# An antibody Fv against a sigma-70 region 2 domain protein

The surface covered by this binder is mostly helical, with a connecting loop, and mixes charged side chains with hydrophobic ones. It belongs to an RNA polymerase sigma-70 region 2 domain-containing protein from unclassified Gemmatimonadota. Every structure and binding outcome here was computed rather than measured.

Target: MRTSEPCDTAGNPEVPDASLVARIATKRDRQALDLLYRRHGGALYDVALGIVPDPVEARRSVAWVFRQAWRTPALFGSTLVPVSAWLVELTRTDACARARNHRSNGNGQIRQAETSRDGVAQRRRAEP

Starting Fv: VH: EVQLVQSGAEVKKPGASVKVSCKASGYTSPFATAYWVRQAPGQGLEWIGEIQTLNGGTNFNEKFKSRATLTVDTSTSTAYLELSSLRSEDTAVYYCARGLVMTYWGQGTLVTVSS VL: DIQMTQSPSSLSASVGDRVTITCKASQNIDDDLAWFQQKPGKAPKGLIRSASILQSGVPSRFSGSGSGTDFTLTISSLQPEDFATYYCQQYNDIPYTFGQGTKVEIK

Backbone model:
């Protein structure tokens, strides 16, 4: 049972990851997802970037992992494996797939004039 | 390898219910979602809903929510879709799929609703 | 609901051709886009997830690209076994929705 606190701000480290996942599963609690992302997103990005050295693909890998936490919270709610371990494992799996895909496509065509959709594209939506 | 085997074809009258089973075998994640998708003759694919195999949590396409029931029996690795108050427009092939995304698919179950 | 619009609805092509199918989402879905192949009388088969990631065992002639609202499936050199109907599907938000399909036919 969680106790409401006077200063209920995002990023409260006292709330266990498992409780955040349970809130997603039972209440579709977007705030719980956001907190989980703020807590772990940076570390997962570093893991992804170490596997697929492309900042755009690394960010997409982290986004995909949190999409899975939103879609399938039961995957992350097991008491046998900590939530953080699942987040890391899914990040590694996805980043490896992205890295293999990049090599398979002849080292990803990055045009000089357009650059990849990596932050350099400056929020552009459509690529030709 | 992972296989999904669905129950056989069904013929039903309007107003009846149907229950389609989907048994998973082979190596599979115990946490995989079971999805249900249908395809009317000559038509595209329509997502009905999904059930989390570990805790029974469900999400539905609102179109079906009042008539569809999703369950799982973890001891037999079998997922079920029950659709009630059948109409002729419910005639379709009903597919189950499993995975983090719809990776593995069953062979489909034809449900025909006619007078 | 997020609507997925595929283009074209059908096309005729020869073995060896490069085939391109597009899929447009009615709102931003990031890269939460999958592609499926379906042959007559068979269940769909997953080809691509996350817009560009090939599923295991899918030949490298298949590739996907895009993010946001505009997505493309490309078959670089069409093979006889590739004549099928192709569907895109978003899984960004429920209800998950499919495009109407693109039928790829011989000639």
């Amino acid at each position: 049972m969680r106790t409401s606190e006077p200063c209920d701000t995002a990023g409260n480290p006292e709330v266990p990851d498992a409780s955040l996942v349970a809130r997603i599963a039972t209440k579709r609690d977007r705030q719980a997802l956001d907190l989980l992302y703020r807590r772990h997103g940076g570390a997962l990005y570093d893991v992804a970037l170490g596997i697929v050295p492309d900042p755009v693909e690394a960010r997409r890998s982290v986004a995909w992992v949190f999409r899975q936490a939103w879609r399938t919270p039961a995957l992350f709610g097991s008491t046998l494996v900590p939530v953080s371990a699942w987040l890391v494992e899914l990040t590694r799996t996805d980043a490896c797939a992205r890295a293999r895909n990049h090599r398979s496509n002849g080292n990803g065509q990055i045009r000089q004039a357009e650059t990849s959709r990596d932050g350099v594209a400056q929020r552009r939506r459509a690529e030709p | 390898e992972v296989q999904l085997v669905q129950s056989g074809a069904e013929v039903k009258k309007p107003g009846a219910s149907v229950k389609v089973s989907c048994k998973a075998s082979g190596y599979t994640s115990p946490f995989a979602t079971a999805y249900w998708v249908r395809q009317a003759p000559g038509q595209g694919l329509e997502w009905i809903g999904e059930i989390q195999t570990l805790n029974g949590g469900t999400n539905f396409n609102e179109k079906f929510k009042s008539r569809a029931t999703l369950t799982v029996d973890t001891s037999t690795s079998t997922a079920y879709l029950e659709l009630s108050s059948l109409r002729s427009e419910d005639t379709a092939v009903y597919y189950c799929a499993r995975g983090l995304v719809m990776t593995y698919w069953g062979q489909g179950t034809l449900v025909t609703v006619s007078s | 609901d997020i609507q997925m619009t595929q283009s074209p609805s059908s096309l005729s092509a020869s073995v060896g051709d490069r085939v391109t199918i597009t899929c447009k989402a009615s709102q931003n879905i990031d890269d939460d886009l999958a592609w499926f192949q379906q042959k007559p009388g068979k269940a769909p088969k997953g080809l691509i997830r996350s817009a560009s990631i090939l599923q295991s065992g899918v030949p490298s002639r298949f590739s996907g690209s895009g993010s946001g609202t505009d997505f493309t499936l490309t078959i670089s050199s069409l093979q006889p076994e590739d004549f099928a109907t192709y569907y895109c599907q978003q899984y960004n938000d429920i209800p998950y929705t499919f495009g109407q399909g693109t039928k790829v036919e011989i000639k």

Numbering is sequential along each chain, not by an antibody scheme. Each trial was built on the best design so far, the incumbent.

## The light-chain loops and CDR-H2

Trial 1 made the changes light-chain Ile53Tyr/Tyr91Asp, in CDR-L2 and CDR-L3. The starting Fv had no reliable docking position, so the old residues had no known partners. The variant was predicted to bind less strongly than the incumbent. It was equally hard to place, leaving no contacts to explain the loss.

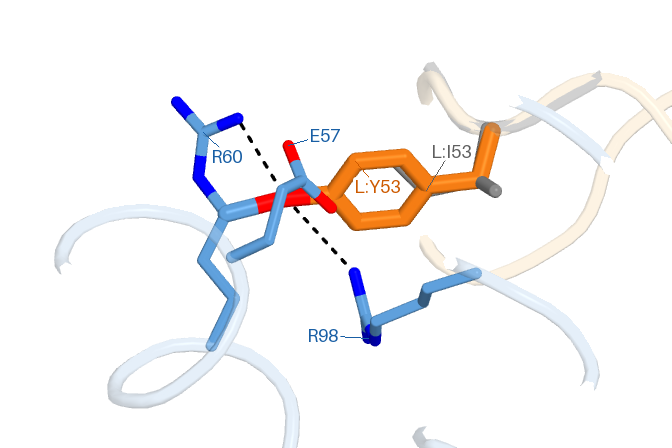
Light-chain Ile53Tyr with target Glu57, Arg60 and Arg98, showing the old side chain in gray, the new in orange and the target in blue. Here and below, any dashes link polar atoms that lie close in one sampled model; only those that persist from model to model count as bonds in the text.

Trial 2 combined heavy-chain Tyr35Thr in CDR-H1 with light-chain Asp31Asn/Leu54Ile in CDR-L1 and CDR-L2, again without known partners. The binder was now expected to engage the target less readily. Its placement stayed uncertain, and so did the cause.

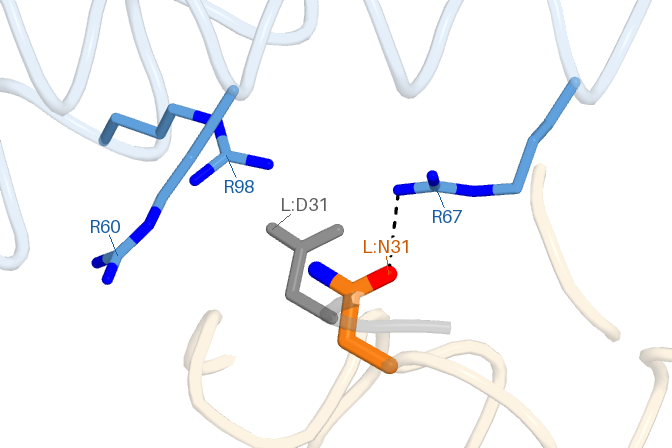
Light-chain Asp31Asn with target Arg60, Arg67 and Arg98.

Trial 3 paired heavy-chain Asn55Ser in CDR-H2 with light-chain Gln55Glu in CDR-L2, both still unplaced. Predicted binding was stronger than the incumbent's, and both changes were kept. A credible complex emerged, with heavy-chain Ser55 against the target's Ser78 and light-chain Glu55 grazing its Arg100. A small residue may fit that target loop, and an acid may suit the arginine-rich surface, but neither was tested alone.

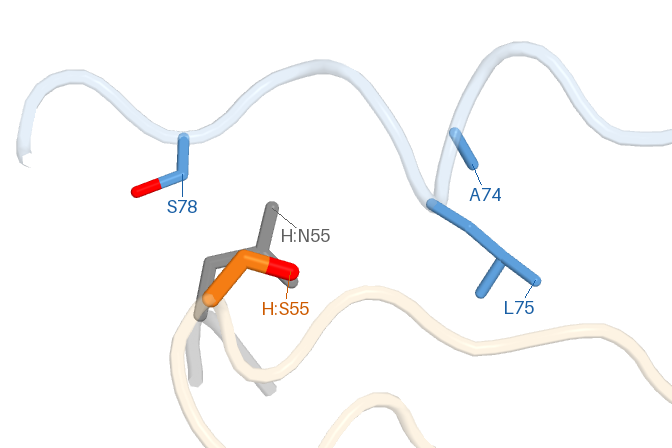
Heavy-chain Asn55Ser with target Ala74, Leu75 and Ser78.

## The arginine-rich helices and the Trp86 patch

Trial 4 tried heavy-chain Asn59Tyr with light-chain Ile53Tyr/Asp93Arg. Asn59 had rested on the target's Thr72, Ile53 on its Ala97, Arg98 and Asn101, and Asp93 had brushed its Arg71. In the prediction, the variant performed far worse than the incumbent. It no longer docked convincingly, perhaps because of the two added rings or the positive charge brought near Arg71.

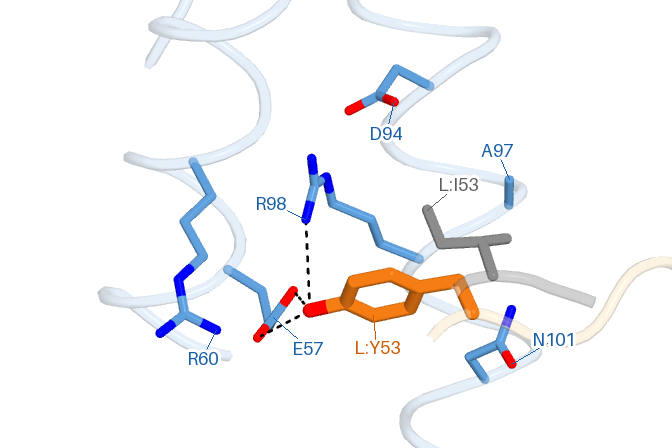
Light-chain Ile53Tyr with target Ala97, Arg98 and Asn101.

Trial 5 was light-chain Asp32Asn/Ser50Asn. Asp32 had packed against the target's Arg67 and formed a salt bridge with it, while Ser50 skimmed its Asp94 and Arg98. The variant was modelled as binding much less strongly than the incumbent, with no dependable placement. Asparagine keeps aspartate's shape without its charge, so the lost bridge is a plausible cause, though Asn50 may have contributed.

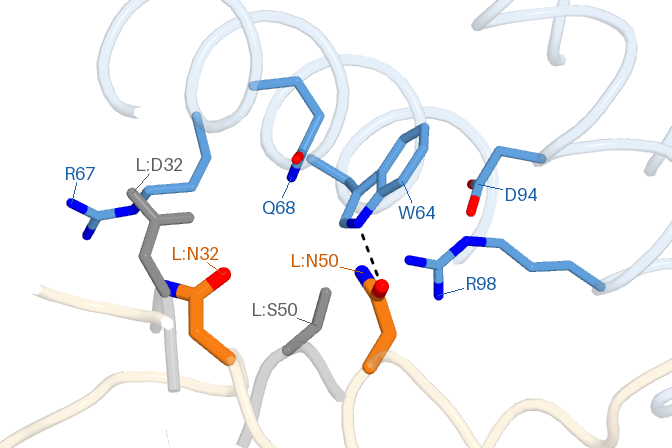
Light-chain Asp32Asn/Ser50Asn with target Arg67, Asp94 and Arg98.

Trial 6 joined heavy-chain Gly57Pro to light-chain Ile53Trp/Tyr91Phe. Gly57 had grazed the target's Ala74 and Leu75, and Ile53 had occupied its Ala97 patch. Tyr91 had leaned on the target's Trp64 and made a backbone hydrogen bond to its Arg71. The binder was now predicted to bind far less readily, and its position became unclear. Proline could have strained CDR-H2, or tryptophan could have overfilled the isoleucine's space.

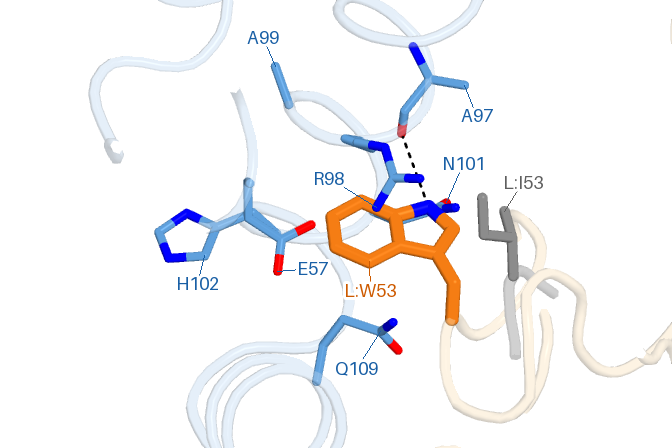
Light-chain Ile53Trp with target Ala97, Arg98 and Asn101.

Trial 7 was heavy-chain Phe31Leu/Gly57Lys. Phe31, in CDR-H1, had covered the target's Val81, Ala85, Trp86 and Glu89, while Gly57 lay beside its Leu75. Computed binding was far weaker than the incumbent's, and no convincing complex formed. Leucine may cover that broad patch less well than a ring, and CDR-H2 may need its glycine's backbone freedom.

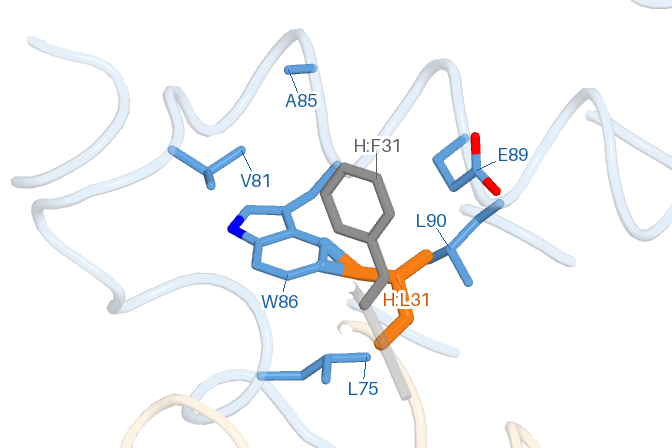
Heavy-chain Phe31Leu with target Val81, Ala85, Trp86 and Glu89.

Trial 8 made light-chain Asp31Asn/Asp32Trp. Both aspartates had formed salt bridges with the target's Arg67, and Asp31 also with its Arg98. The variant fared far worse than the incumbent in the prediction and could not be placed reliably. Removing two negative charges probably cost it its hold on those arginines, and tryptophan's bulk may have added to the damage.

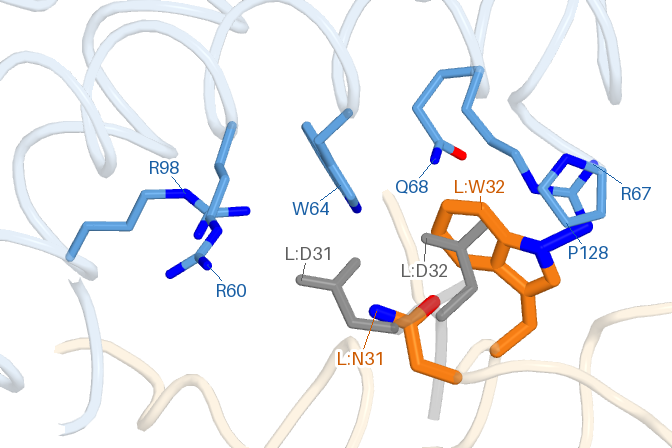
Light-chain Asp31Asn/Asp32Trp with target Arg67 and Arg98.

Trial 9 was light-chain Ser50Lys/Ile53Val. Both old residues had met the target's Arg98, the serine lightly and the isoleucine closely. The variant was expected to bind much less strongly than the incumbent, and its docking was uncertain. Lysine might have been repelled by Arg98 despite the nearby Asp94, while valine offered less surface to pack.

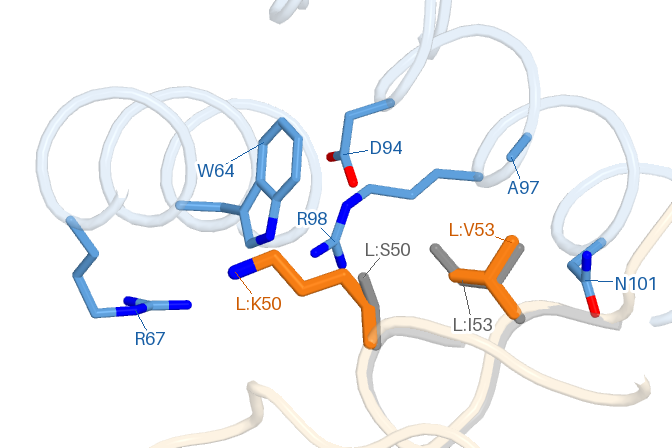
Light-chain Ser50Lys/Ile53Val, laid onto the earlier complex, with target Asp94, Ala97 and Arg98.

Trial 10 paired heavy-chain Phe31Tyr, on the target's Trp86 patch, with light-chain Ile53Gln, on its Ala97 patch. The binder was now predicted to bind less readily. Tyr31 kept the target's Val81, Trp86 and Glu89 but lost Ala85. Gln53 packed against the target's Asn101 and hydrogen-bonded to it, but let go of Ala97 and Arg98. The new bond apparently did not repay the lost packing.

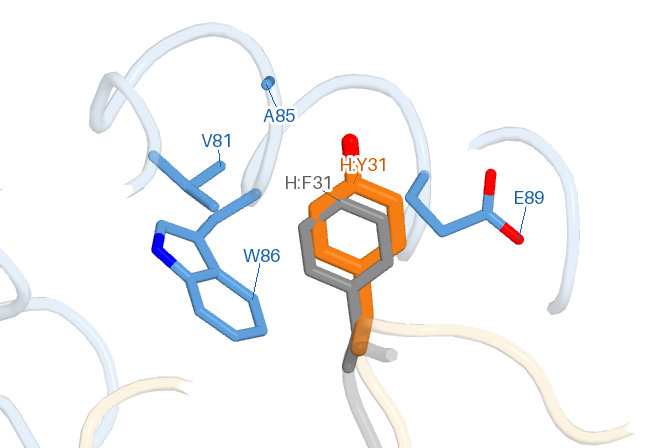
Heavy-chain Phe31Tyr with target Val81, Ala85, Trp86 and Glu89.

Trial 11 made light-chain Ser50Trp/Leu54Thr/Ser56Glu. Ser50 had skimmed the target's Asp94 and Arg98, Leu54 had made a backbone hydrogen bond to its Asn101, and Ser56 had brushed its Arg100. Modelled binding was weaker than the incumbent's, without a trustworthy placement. This was the third losing variant with a larger residue at light-chain 50, which suggests limited room, although each carried other changes.

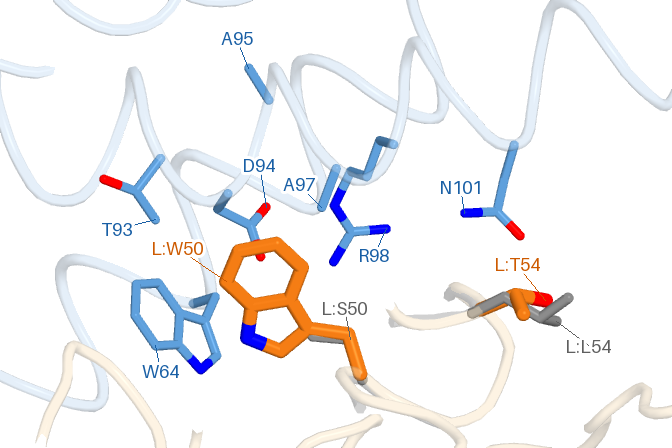
Light-chain Ser50Trp/Leu54Thr, laid onto the earlier complex, with target Asp94, Arg98 and Asn101.

## Around Arg71 and the neighboring loop

Trial 12 was light-chain Asp30Leu/Tyr91Asp/Ile94Leu. Asp30 had packed against the target's Arg67 and formed a salt bridge with it. Tyr91 had touched the target's Trp64 and bonded through its backbone to Arg71, and Ile94 had grazed the target's Arg71 and Thr72. The variant was predicted to perform far better than the incumbent, and all three changes were carried forward.

Asp91 gave up Trp64, kept the backbone bond and added a salt bridge to Arg71. Leu94 settled onto Thr72, and Leu30 still packed against Arg67, without the bridge. Elsewhere, heavy-chain Leu54 gained contact with the target's Trp86, while heavy-chain Ser55 left Ser78 and light-chain Asp32 stopped packing against Arg67. Pairing Arg71 with an acid is an attractive explanation, but the credit belongs to the set. Tyr91Asp had also been in the losing trial 1, so its context probably mattered.

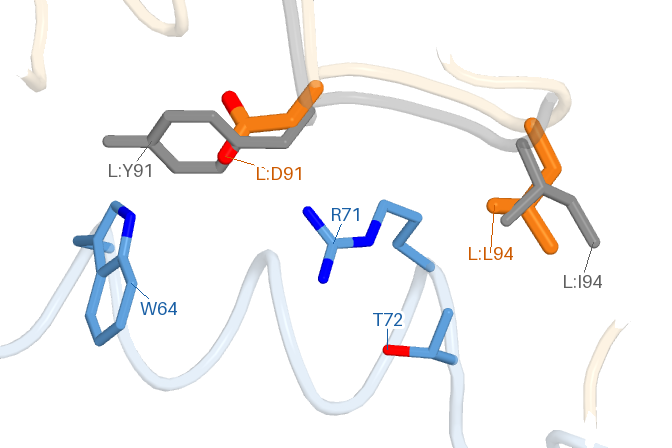
Light-chain Tyr91Asp/Ile94Leu with target Trp64, Arg71 and Thr72.

Trial 13 combined heavy-chain Ala32Ser/Thr33Pro with light-chain Asp93Glu. Ala32 had no lasting partner, Thr33 had brushed the target's Leu75, and Asp93 its Arg71. The variant was computed to bind about as strongly as the incumbent, which stayed in place. The light contacts were unchanged, suggesting that these peripheral positions had some latitude.

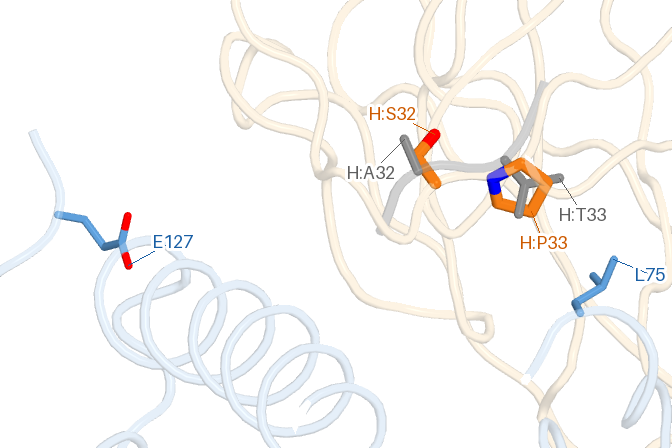
Heavy-chain Ala32Ser/Thr33Pro with target Leu75 and Glu127.

Trial 14 paired heavy-chain Gly99Asn, in CDR-H3, with light-chain Glu55Val. Gly99 had no regular contact, and Glu55 by then only grazed the target's Pro128. The binder was now expected to bind far less readily. It shifted on the target, and neither new residue found a lasting partner. Direct contacts do not explain so large a loss, though altered loop shape or reduced negative charge might.

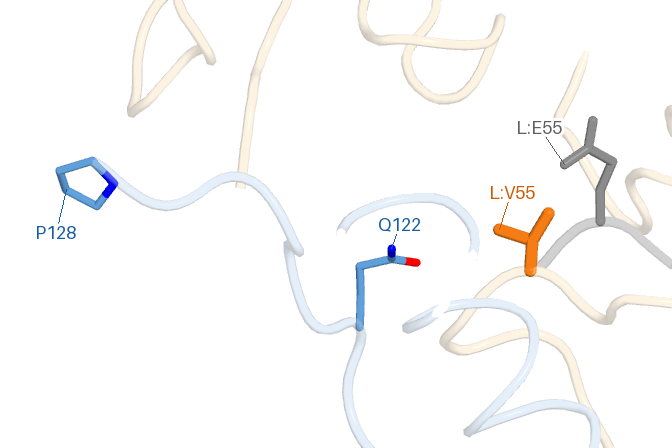
Light-chain Glu55Val with target Gln122 and Pro128.

Trial 15 was heavy-chain Ala32Ser/Gln52Ser/Val101Thr. Ala32 had been free, Gln52 had packed against the target's Leu75 and Trp86, and Val101 had skimmed its Trp64. Predicted binding was about level with the incumbent's, and the changes were not kept. The Fv shifted, with Ser52 retaining only Leu75, Ser32 now brushing Trp86 and Thr101 still skimming Trp64. Gln52's reach to Trp86 seemed dispensable in this combination.

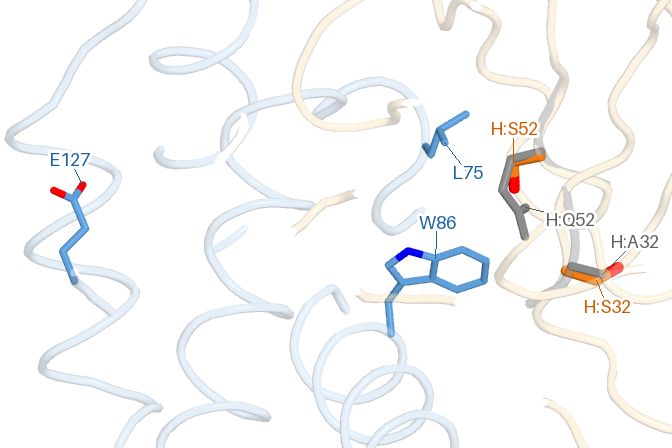
Heavy-chain Ala32Ser/Gln52Ser with target Leu75 and Trp86.

Trial 16 made light-chain Ile53Tyr/Leu94Pro. Ile53 had rested on the target's Ala97, Arg98 and Asn101, and Leu94 on its Thr72. The variant performed far worse than the incumbent in the prediction. Tyr53 kept Arg98 and hydrogen-bonded to Asn101 but lost Ala97, while Pro94 merely grazed Arg71.

As the Fv moved, heavy-chain Glu50 gained a hydrogen bond to the target's Thr72, and light-chain Asp32 packed against its Arg67 again. However, heavy-chain Leu54 left the target's Val81, light-chain Tyr96 lost its hydrogen bond to Arg71, and light-chain Arg49 approached the like-charged Arg98. These disruptions probably outweighed the gains.

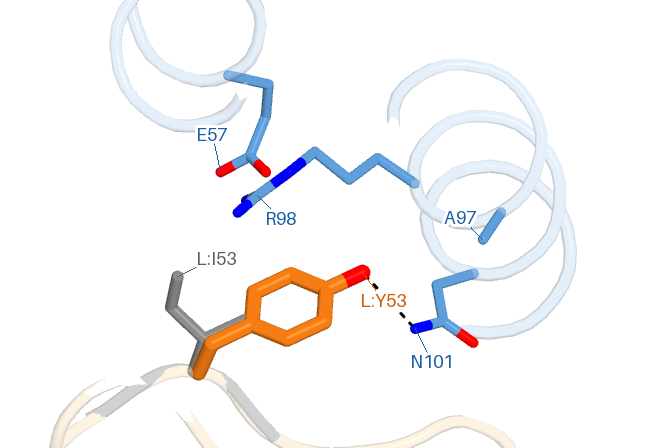
Light-chain Ile53Tyr with target Ala97, Arg98 and Asn101.

Trial 17 restored two starting residues with light-chain Glu55Gln/Asp91Tyr. Glu55 had brushed the target's Pro128, and Asp91 had held its Arg71 by a salt bridge and a backbone bond. The variant was predicted to bind much less strongly than the incumbent. The Fv shifted, Gln55 had no lasting partner, and Tyr91 only grazed the target's Trp64 and Arg71. Losing the hold on Arg71 was the likeliest cause, though both acids were removed together.

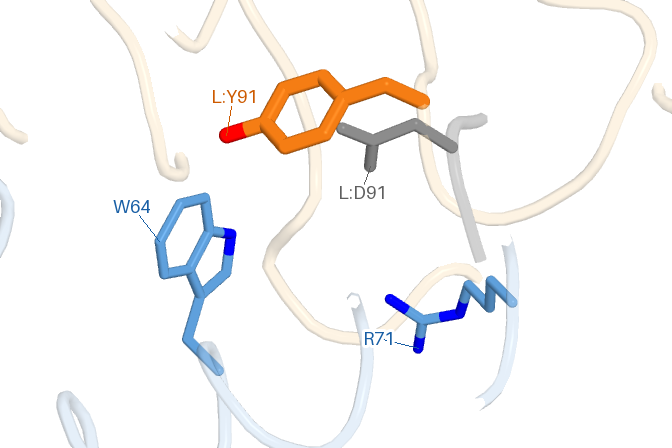
Light-chain Asp91Tyr with target Trp64 and Arg71.

## The whole interface

The best design was that of trial 12, carrying heavy-chain Asn55Ser and light-chain Asp30Leu/Gln55Glu/Tyr91Asp/Ile94Leu. It was predicted to bind far better than the start, with a well-defined interface.

Final Fv: VH: EVQLVQSGAEVKKPGASVKVSCKASGYTSPFATAYWVRQAPGQGLEWIGEIQTLSGGTNFNEKFKSRATLTVDTSTSTAYLELSSLRSEDTAVYYCARGLVMTYWGQGTLVTVSS VL: DIQMTQSPSSLSASVGDRVTITCKASQNILDDLAWFQQKPGKAPKGLIRSASILESGVPSRFSGSGSGTDFTLTISSLQPEDFATYYCQQDNDLPYTFGQGTKVEIK

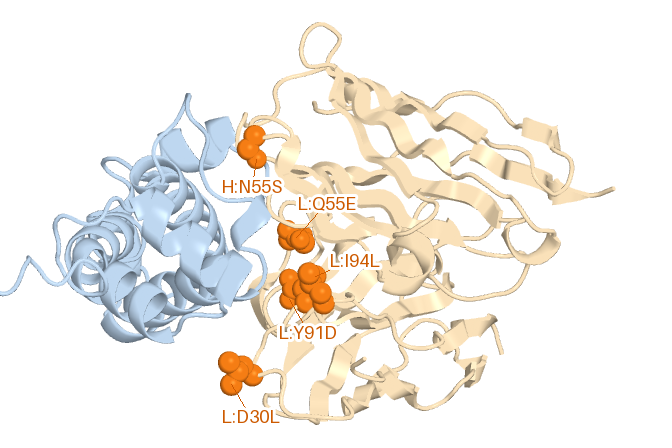
The final complex, with the target pale blue, the binder pale orange and the changed side chains as orange spheres.

The predictions favored acids facing the target's arginines: light-chain Asp31 and Asp32 at Arg67, and Asp91, supported by Tyr96, at Arg71. Light-chain Arg49 supplied the opposite charge for the target's Asp94. Light-chain Glu55 also seemed worth keeping despite its slight contact.

For packing, they favored heavy-chain Phe31 and Leu54 on the target's Val81 and Trp86, with heavy-chain Leu100 on its Leu90 and Thr93. On the light chain, they favored Leu30 on Arg67, Leu94 on Thr72 and Ile53 across Ala97, Arg98 and Asn101.

They disfavored variants that replaced light-chain Ile53, enlarged light-chain Ser50, neutralized light-chain Asp31, Asp32 or Asp91, added positive charge near the target's arginines, or replaced heavy-chain Phe31, Gly57 or Gly99. Since every trial combined changes, these preferences remain inferences about individual positions.